# A greasy groove with charged edges: a nanobody against ODAD4

The target is outer dynein arm docking complex subunit 4 (ODAD4), a protein that helps attach dynein motors to the microtubules of cilia. The binder is a nanobody, a single antibody domain that makes contact mostly through three loops, CDR1 to CDR3. Every structure and every binding effect described here is computed, not measured.

Target: MSDPEGETLRSTFPSYMAEGERLYLCGEFSKAAQSFSNALYLQDGDKNCLVARSKCFLKMGDLERSLKDAEASLQSDPAFCKVIA

Starting nanobody: QVQLVESGGGLVQAGGSLRLSCAASGITFSNYVMGWYRQAPGKERELVAGIYVPEDITYYADSVKGRFTISRDNAKNTVYLQMNSLKPEDTAVYYCAALDFGESPERYWGQGTQVTVSS

The two are predicted to dock like this:
């Protein structure tokens, strides 16, 4: 297993993801969203993190932020699927 | 192929009501957030109301709380927006959107339906 990003730092993307997931399972959705936000600061645009944070916001009843994060997770490359009516 | 088709828009007097419908095909309402957005002339598209079907979690923009109600009919694969006490500032093109919260989130838009509220 490779060292966390930054190697000597305690605050890494995997550690924030793991803490966010733990908090989510404990029902601490606001704190989970904050942990996922810290992860996104380290790896901007990470799809899995955006999806995780969107689910936190969904549980908090903040559908607006939930949808914004979910939409951002769809932004990956030109192959990104769009359906036009 | 996923399609969302809005209907129910039109011209209505202030204080009146309209009910918008969004008929979906190519999806079934499971693990979707369905939403209504609107875009007034010269403004950015904004989320008006949404519903996360599995847990019946709803959202309303402050400007429409108490006046608009989002609902759904699973048998018809249709989402509704009941708009009461309409005001001129509600004038916009209203878009239905579907967002799949699965492993690979996908977002779909309808073509839009015009709502015009006159004084």
């Amino acid at each position: 297993m490779s060292d966390p990003e930054g190697e000597t730092l305690r605050s890494t993307f995997p550690s924030y993801m793991a803490e966010g997931e733990r908090l989510y399972l404990c029902g601490e959705f606001s704190k989970a969203a904050q942990s996922f936000s810290n992860a996104l600061y380290l790896q901007d645009g990470d799809k899995n993190c955006l999806v995780a944070r969107s689910k936190c916001f969904l549980k908090m009843g903040d559908l607006e932020r939930s949808l914004k994060d979910a939409e951002a997770s769809l932004q990956s490359d030109p192959a990104f699927c769009k359906v036009i009516a | 192929q996923v399609q969302l088709v809005e209907s129910g828009g039109g011209l209505v007097q202030a204080g009146g009501s309209l009910r918008l419908s969004c008929a979906a095909s190519g999806i079934t309402f499971s693990n979707y957030v369905m939403g209504w957005y609107r875009q007034a002339p010269g403004k950015e598209r904004e989320l008006v109301a949404g519903i996360y079907v599995p847990e019946d979690i709803t959202y309303y923009a402050d400007s429409v709380k108490g006046r608009f109600t989002i609902s759904r009919d699973n048998a018809k694969n249709t989402v509704y927006l009941q708009m009461n006490s309409l005001k001129p500032e509600d004038t916009a093109v209203y878009y239905c959107a579907a967002l799949d919260f699965g492993e690979s989130p996908e977002r779909y838009w309808g073509q839009g339906t015009q709502v015009t509220v006159s004084s």

Residues are numbered sequentially along each chain, not by an antibody scheme.

The site poses a mixed chemical problem. Target helices offer greasy side chains, among them Val51, Leu58, Leu63, Leu67, Ala70 and Leu74, but charged ones sit among them: Lys55, Glu64 and Glu71. A binder must cover the grease without stranding its own charges there, and answer the target's charges where it meets them. In the starting model, binder residues Val33, Leu47, Tyr52, Tyr59, Leu99, Phe101 and Pro105 supply most of the greasy contact, while binder Arg107 forms a salt bridge with target Glu71.

## CDR2, around Tyr52

Trial 1. Problem: Thr58 sits in CDR2 of the binder. Choose one label for T58V: beneficial, detrimental or neutral.

Solution: Neutral, by prediction, so the best design so far is still the starting one. Thr58 has no steady contact with the target, and Val58 only grazes target Leu63. The binder settles slightly differently, and its Tyr108 gains contact with target Ile84. Probably a side chain with so little contact has little to give.

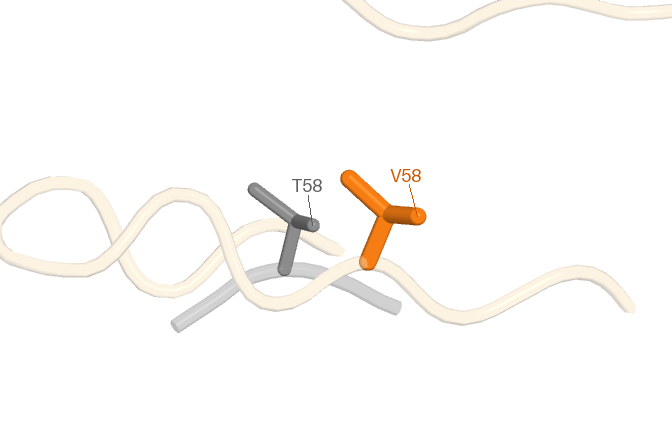
Close-up of T58V, with the old side chain gray and the new one orange; no target residue, which would be blue, is close enough to be drawn. The close-ups each come from a single predicted structure, whose polar contacts are dashed; the text goes by what most predictions agree on, which may be fewer bonds.

Trial 2. Problem: Tyr52, also in CDR2, is exchanged for a larger aromatic residue. What is the likely effect of Y52W?

Solution: Likely no real change in predicted binding; the best design so far is kept. Tyr52 rests against target Leu58, while Trp52 reaches both Leu58 and Leu63. The binder shifts, and the backbone of its Gly102 gains a hydrogen bond to target Lys55. These extra contacts do not explain why the result is only level.

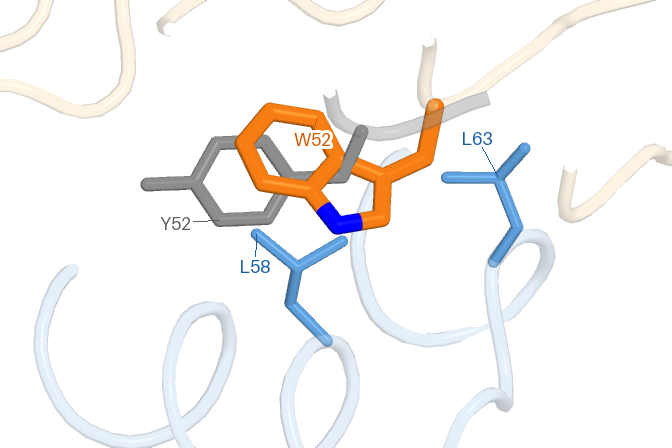
Close-up of Y52W, with target Leu58 and Leu63.

Trial 3. Problem: The same tyrosine is now replaced by a polar, non-aromatic residue. Which better describes the Y52Q variant: a stronger binder than the best design so far, or a weaker one?

Solution: Neither; it is predicted to bind equivalently, and the design is not carried forward. Gln52 touches target Leu58, as Tyr52 does, and adds Leu63. The carbon part of the glutamine side chain may offer enough greasy surface to stand in for the ring.

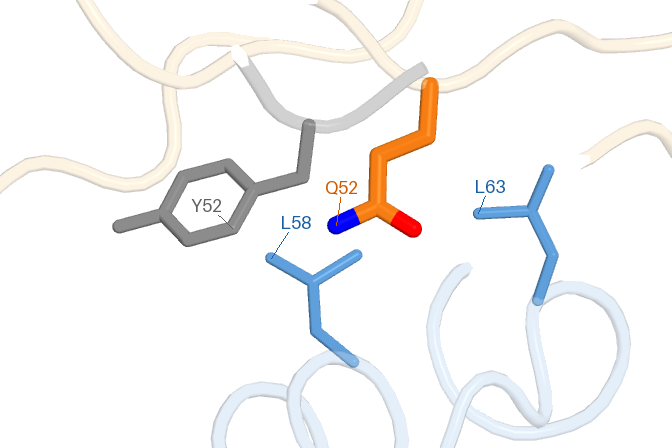
Close-up of Y52Q, with target Leu58 and Leu63.

## CDR3, across the target helices

Trial 4. Problem: Phe101 lies in CDR3. Quick sanity check on F101W: gain, loss or wash?

Solution: A wash, as modelled, and the best design so far stands. Phe101 covers target Ser54, Lys55 and Leu58. Trp101 gives up Leu58 but reaches Leu67 and Ala70, and hydrogen-bonds to Ser54. In the shifted pose, binder Arg45 and Tyr95 also meet target Phe80. Perhaps the new contacts merely repay the lost one.

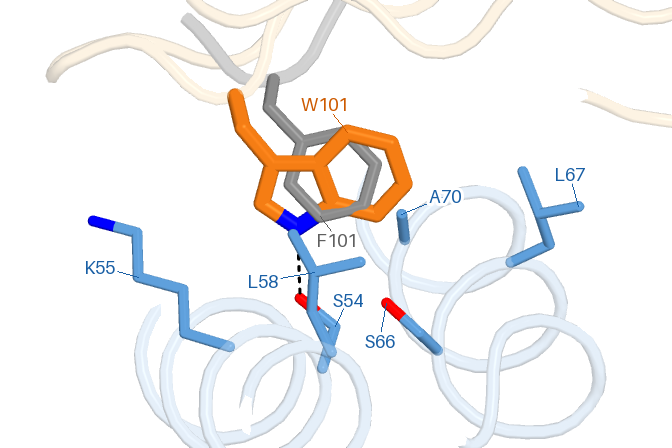
Close-up of F101W, with target Ser54, Lys55, Leu58, Ser66, Leu67 and Ala70.

Trial 5. Problem: Leu99, another CDR3 residue, gives way to an aromatic one with a hydroxyl group. Choose one label for L99Y: beneficial, detrimental or neutral.

Solution: Beneficial, with a large predicted gain; this variant becomes the best design so far. Leu99 lies against target Leu67 and Ala70. Tyr99 keeps both, adds Glu71 and hydrogen-bonds to it. As the binder shifts, its Tyr52 reaches Leu63, its Phe101 reaches Leu67, and the backbone of its Gly102 hydrogen-bonds to Lys55. Tyrosine likely suits this spot because it is both greasy and able to hydrogen-bond.

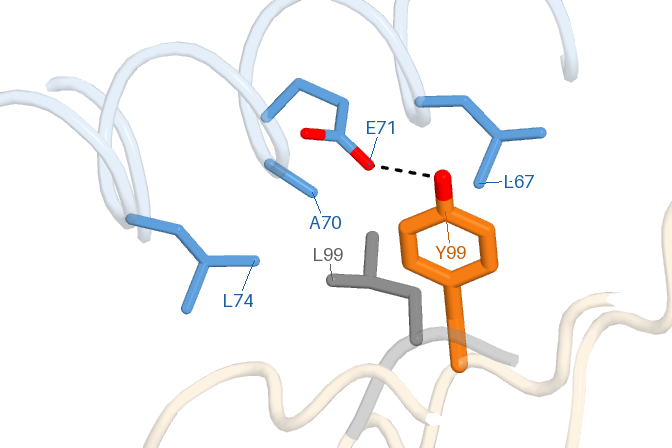
Close-up of L99Y, with target Leu67, Ala70, Glu71 and Leu74.

Trial 6. Problem: Pro105, towards the end of CDR3, is replaced by an acidic residue. What is the likely effect of P105D?

Solution: Likely a large loss in predicted binding; the replacement is dropped. Pro105 rests against target Val51 and Ala70. With Asp105 the model no longer places the binder reliably, so there are no new contacts to compare. A negative charge facing two greasy residues is the probable cause.

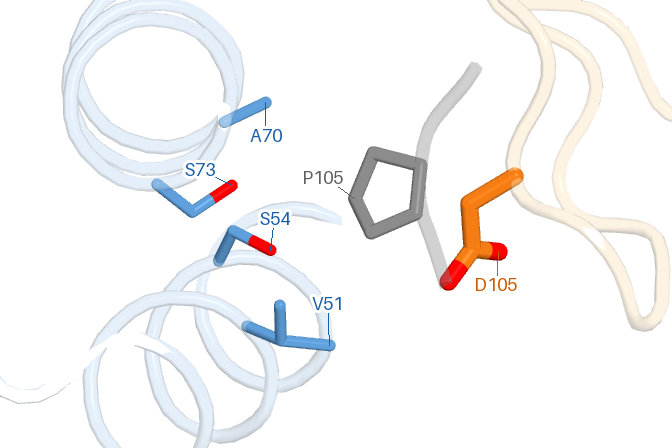
Close-up of P105D, laid onto the earlier design's pose, with target Val51, Ser54, Ala70 and Ser73.

## CDR2 and CDR1, facing the leucines

Trial 7. Problem: T58V is tried once more, now in the design that carries Tyr99. Is the variant a stronger binder than the best design so far, or a weaker one?

Solution: Neither; the two are predicted to bind equivalently, and Thr58 is retained. Both Thr58 and Val58 make only slight contact with target Leu63. As before, the position probably lies too far out of the interface for this exchange to matter.

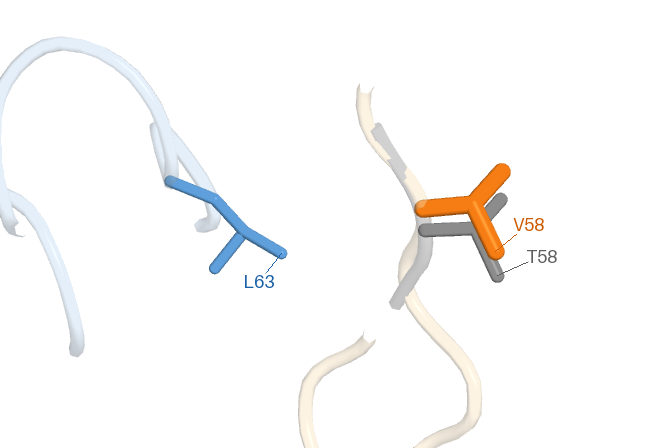
Close-up of T58V in the later design, with target Leu63.

Trial 8. Problem: Ile51 is in CDR2, near Tyr52. Quick sanity check on I51P: gain, loss or wash?

Solution: A loss, and a large one by prediction; Ile51 stays. Ile51 has only light contact with target Leu63, so contacts do not account for the size of the effect. With Pro51 the binder can no longer be placed dependably. Proline restricts the backbone, which may disturb the loop itself.

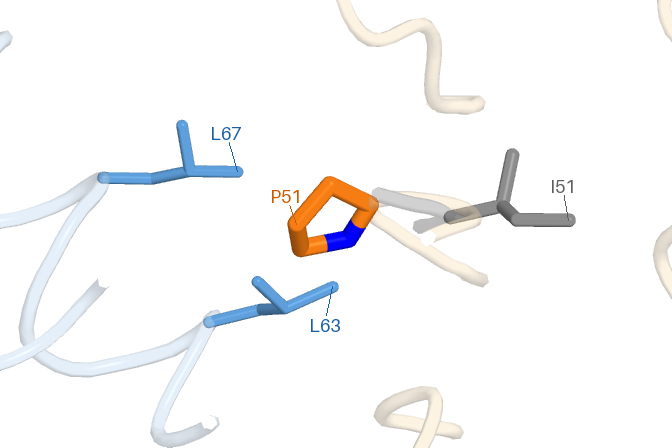
Close-up of I51P, laid onto the earlier design's pose, with target Leu63 and Leu67.

Trial 9. Problem: Y52F takes only the hydroxyl group from Tyr52. Choose one label: beneficial, detrimental or neutral.

Solution: Detrimental, a plain predicted loss, so Tyr52 remains. Tyr52 touches target Leu58 and Leu63; Phe52 keeps only Leu58. The binder shifts, and more is lost elsewhere: Tyr59 its hydrogen bond to Glu64, and Tyr99 its hydrogen bond to Glu71 and its contact with Leu67, though Tyr99 gains Leu74. Those losses probably matter, but the contacts do not show why removing this hydroxyl should cause them.

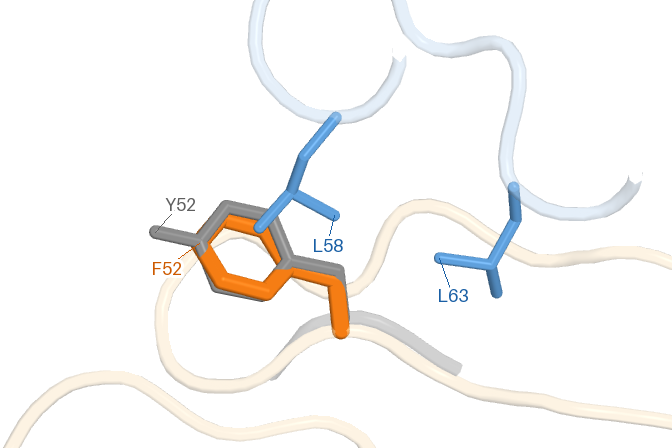
Close-up of Y52F, with the old binder laid onto the new pose and target Leu58 and Leu63.

Trial 10. Problem: Tyr59, at the far side of CDR2, is replaced by a positively charged residue. What is the likely effect of Y59R?

Solution: Likely a loss in predicted binding, and the change is not kept. Tyr59 lies against target Leu63 and Glu64 and hydrogen-bonds to Glu64. Arg59 keeps only Leu63; despite its opposite charge, it makes no contact with Glu64. Elsewhere, Tyr52 loses Leu63, the Glu103 backbone loses its hydrogen bond to Lys55, and Pro105 loses Ala70, while Val33 gains Leu58. The lost contacts probably outweigh the one gained.

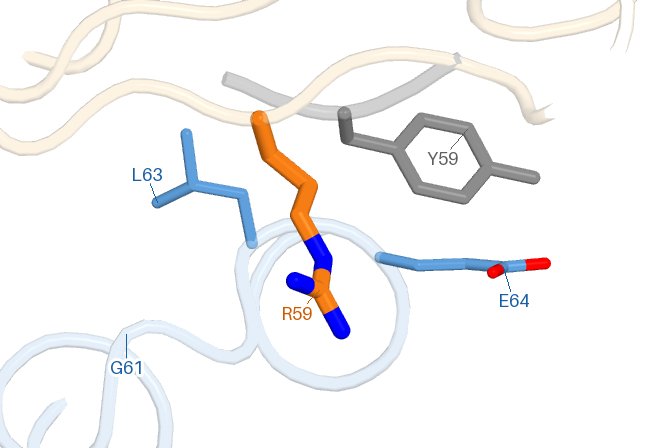
Close-up of Y59R, with target Gly61, Leu63 and Glu64.

Trial 11. Problem: Val33 is the CDR1 residue at the interface. Which better describes the V33D variant: a stronger binder than the best design so far, or a weaker one?

Solution: A weaker one, by a wide predicted margin; Val33 is retained. Val33 sits against target Leu63 and Leu67. With Asp33 no trustworthy placement emerges. A negative charge set against leucines likely costs more than it can repay.

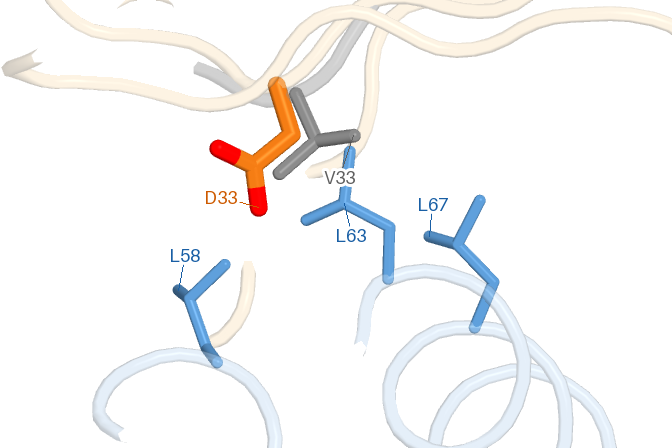
Close-up of V33D, laid onto the earlier design's pose, with target Leu58, Leu63 and Leu67.

## CDR3, near Lys55 and Glu71

Trial 12. Problem: Glu103 lies in the middle of CDR3. Quick sanity check on E103A: gain, loss or wash?

Solution: A loss, of plain size in the prediction, so Glu103 stays. The backbone of Glu103 hydrogen-bonds to target Lys55; Ala103 has only faint contact there, and Pro105 loses Ala70. The broken bond was not made by the side chain, but losing a negative charge near a lysine may contribute.

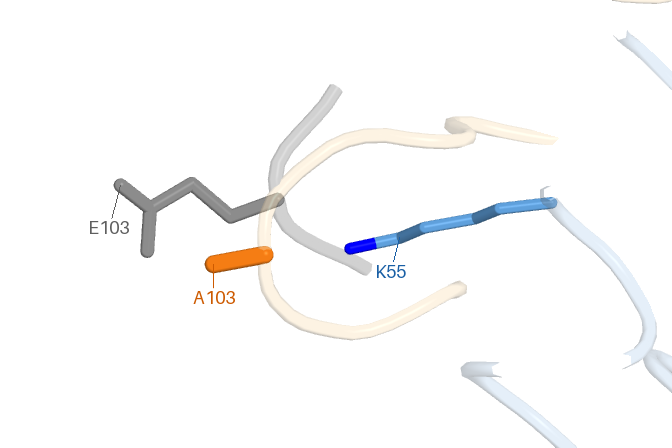
Close-up of E103A, with target Lys55.

Trial 13. Problem: Next to it, Gly102 has no side chain. G102R installs a long, positively charged one. Beneficial, detrimental or neutral?

Solution: Beneficial, a plain predicted gain, and the variant becomes the best design so far. The contacts do not explain it. The backbone hydrogen bond from Gly102 to target Lys55 disappears, Arg102 touches that lysine only weakly, and binder Arg107 has less contact with Glu71.

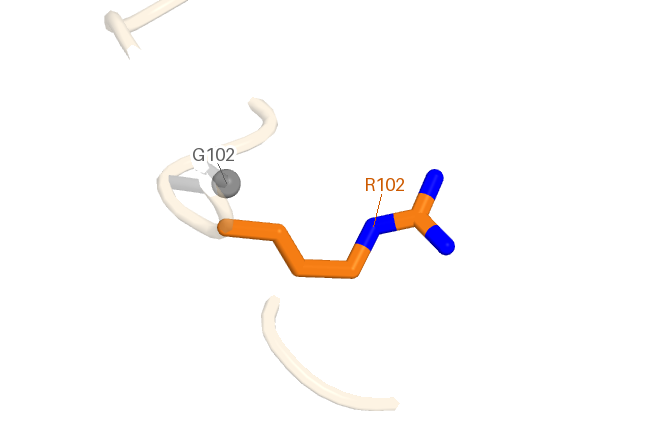
Close-up of G102R; no target residue is close enough to be drawn.

Trial 14. Problem: Pro105 is replaced again, this time by a greasy, branched residue. What is the likely effect of P105I?

Solution: Likely a gain in binding, plain in size as computed; this is the new best design so far. Pro105 and Ile105 meet the same target residues, Val51 and Ala70, so the list of contacts alone does not separate them. Isoleucine's larger greasy side chain may simply cover them better.

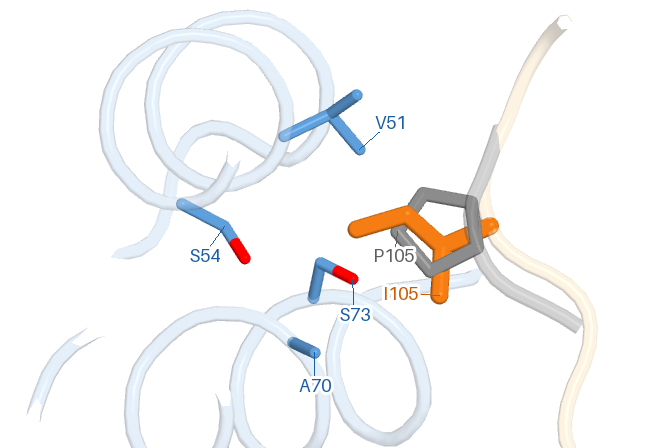
Close-up of P105I, with target Val51, Ser54, Ala70 and Ser73.

Trial 15. Problem: Arg107 closes the CDR3 contact region. Is the R107N variant a stronger binder than the best design so far, or a weaker one?

Solution: A weaker one, by a plain predicted margin, and Arg107 is kept. Arg107 forms a salt bridge with target Glu71 and rests against Leu74. Asn107 still meets Leu74, but it has no charge with which to hold the glutamate, the likely reason for the loss.

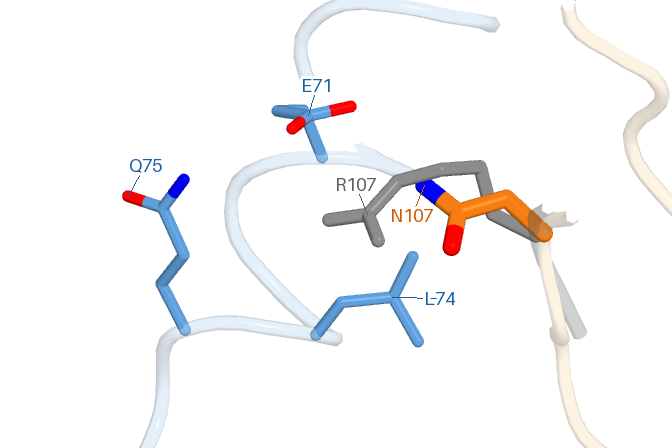
Close-up of R107N, with target Glu71, Leu74 and Gln75.

Trial 16. Problem: Ser104 is a small polar residue in CDR3. Quick sanity check on S104R: gain, loss or wash?

Solution: A wash in the prediction, so the best design so far keeps Ser104. The serine makes slight contact with target Lys47 and Val51. Arg104 brings a positive charge close to Lys47, which should be unfavorable, yet no penalty appears and the contacts do not say why.

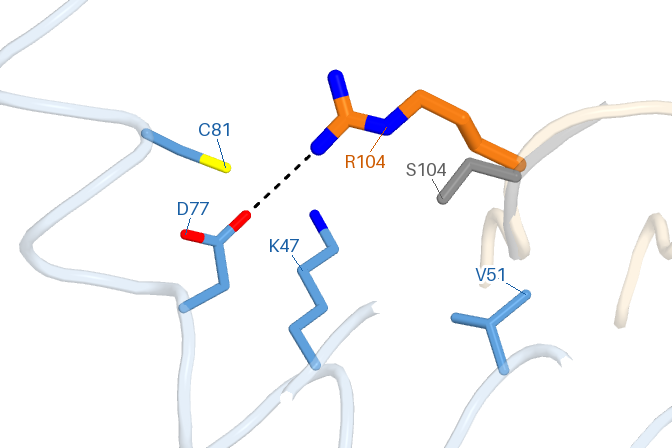
Close-up of S104R, with target Lys47, Val51, Asp77 and Cys81.

Trial 17. Problem: Tyr99 is replaced by a purely greasy residue. Choose one label for Y99I: beneficial, detrimental or neutral.

Solution: Detrimental, with a large predicted loss; Tyr99 stays. Tyr99 covers target Leu67, Ala70 and Glu71 and hydrogen-bonds to Glu71. Ile99 keeps only Leu67. Tyr59 also loses its hydrogen bond to Glu64, though Val33 gains Leu63. Isoleucine's side chain cannot hydrogen-bond, which probably explains much of the loss.

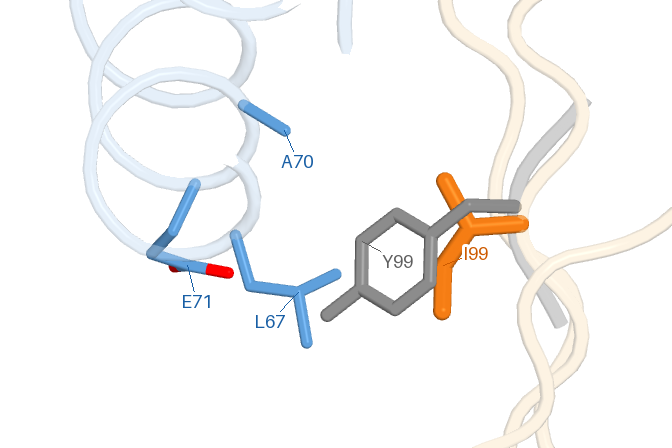
Close-up of Y99I, with target Leu67, Ala70 and Glu71.

## CDR2, against Leu58 and Leu63

Trial 18. Problem: Y52F returns, in a design that now also carries Arg102 and Ile105. What is its likely effect?

Solution: Likely no real change in predicted binding, and Tyr52 is retained. Tyr52 and Phe52 both lie against target Leu58 and Leu63. The hydroxyl seems dispensable when those contacts hold; why they held here and not in the earlier test is unclear.

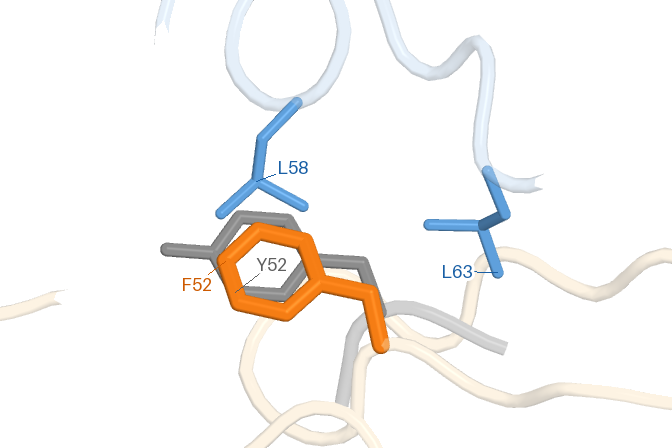
Close-up of Y52F in the later design, with target Leu58 and Leu63.

## The resulting interface

The overall best design is the starting nanobody with L99Y, G102R and P105I. It is predicted to bind far more strongly than the start.

Final nanobody: QVQLVESGGGLVQAGGSLRLSCAASGITFSNYVMGWYRQAPGKERELVAGIYVPEDITYYADSVKGRFTISRDNAKNTVYLQMNSLKPEDTAVYYCAAYDFRESIERYWGQGTQVTVSS

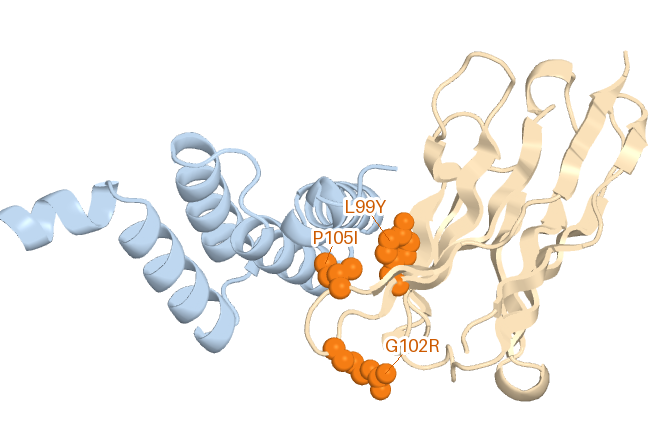
The whole final complex, with the target pale blue, the binder pale orange and the side chains that differ from the start shown as orange spheres.

## What this target wants from a binder

The predictions favor a binder that is greasy at its center and polar exactly where the target is charged. Position 99 shows this best: tyrosine, which covers Leu67 and Ala70 and hydrogen-bonds to Glu71, is preferred to both leucine and isoleucine. Position 105 wants grease against Val51 and Ala70, with isoleucine favored over proline. Position 33 also suits a greasy residue, here valine, facing the leucines. Acidic residues at 33 or 105 are best avoided.

At the charged edges, arginine at 107 is favored for its salt bridge with Glu71, tyrosine at 59 is preferred to arginine beside Glu64, and glutamate at 103 is preferred to alanine near Lys55. Arginine at 102 is predicted to help, for reasons the contacts leave open.

Other positions look more forgiving. Phenylalanine and tryptophan come out level at 101, as do threonine and valine at 58, and serine and arginine at 104. Position 52 accepts several side chains that reach Leu58, although phenylalanine loses ground in one of its two tests. Proline at 51 is best avoided, even though that position has little direct contact with the target.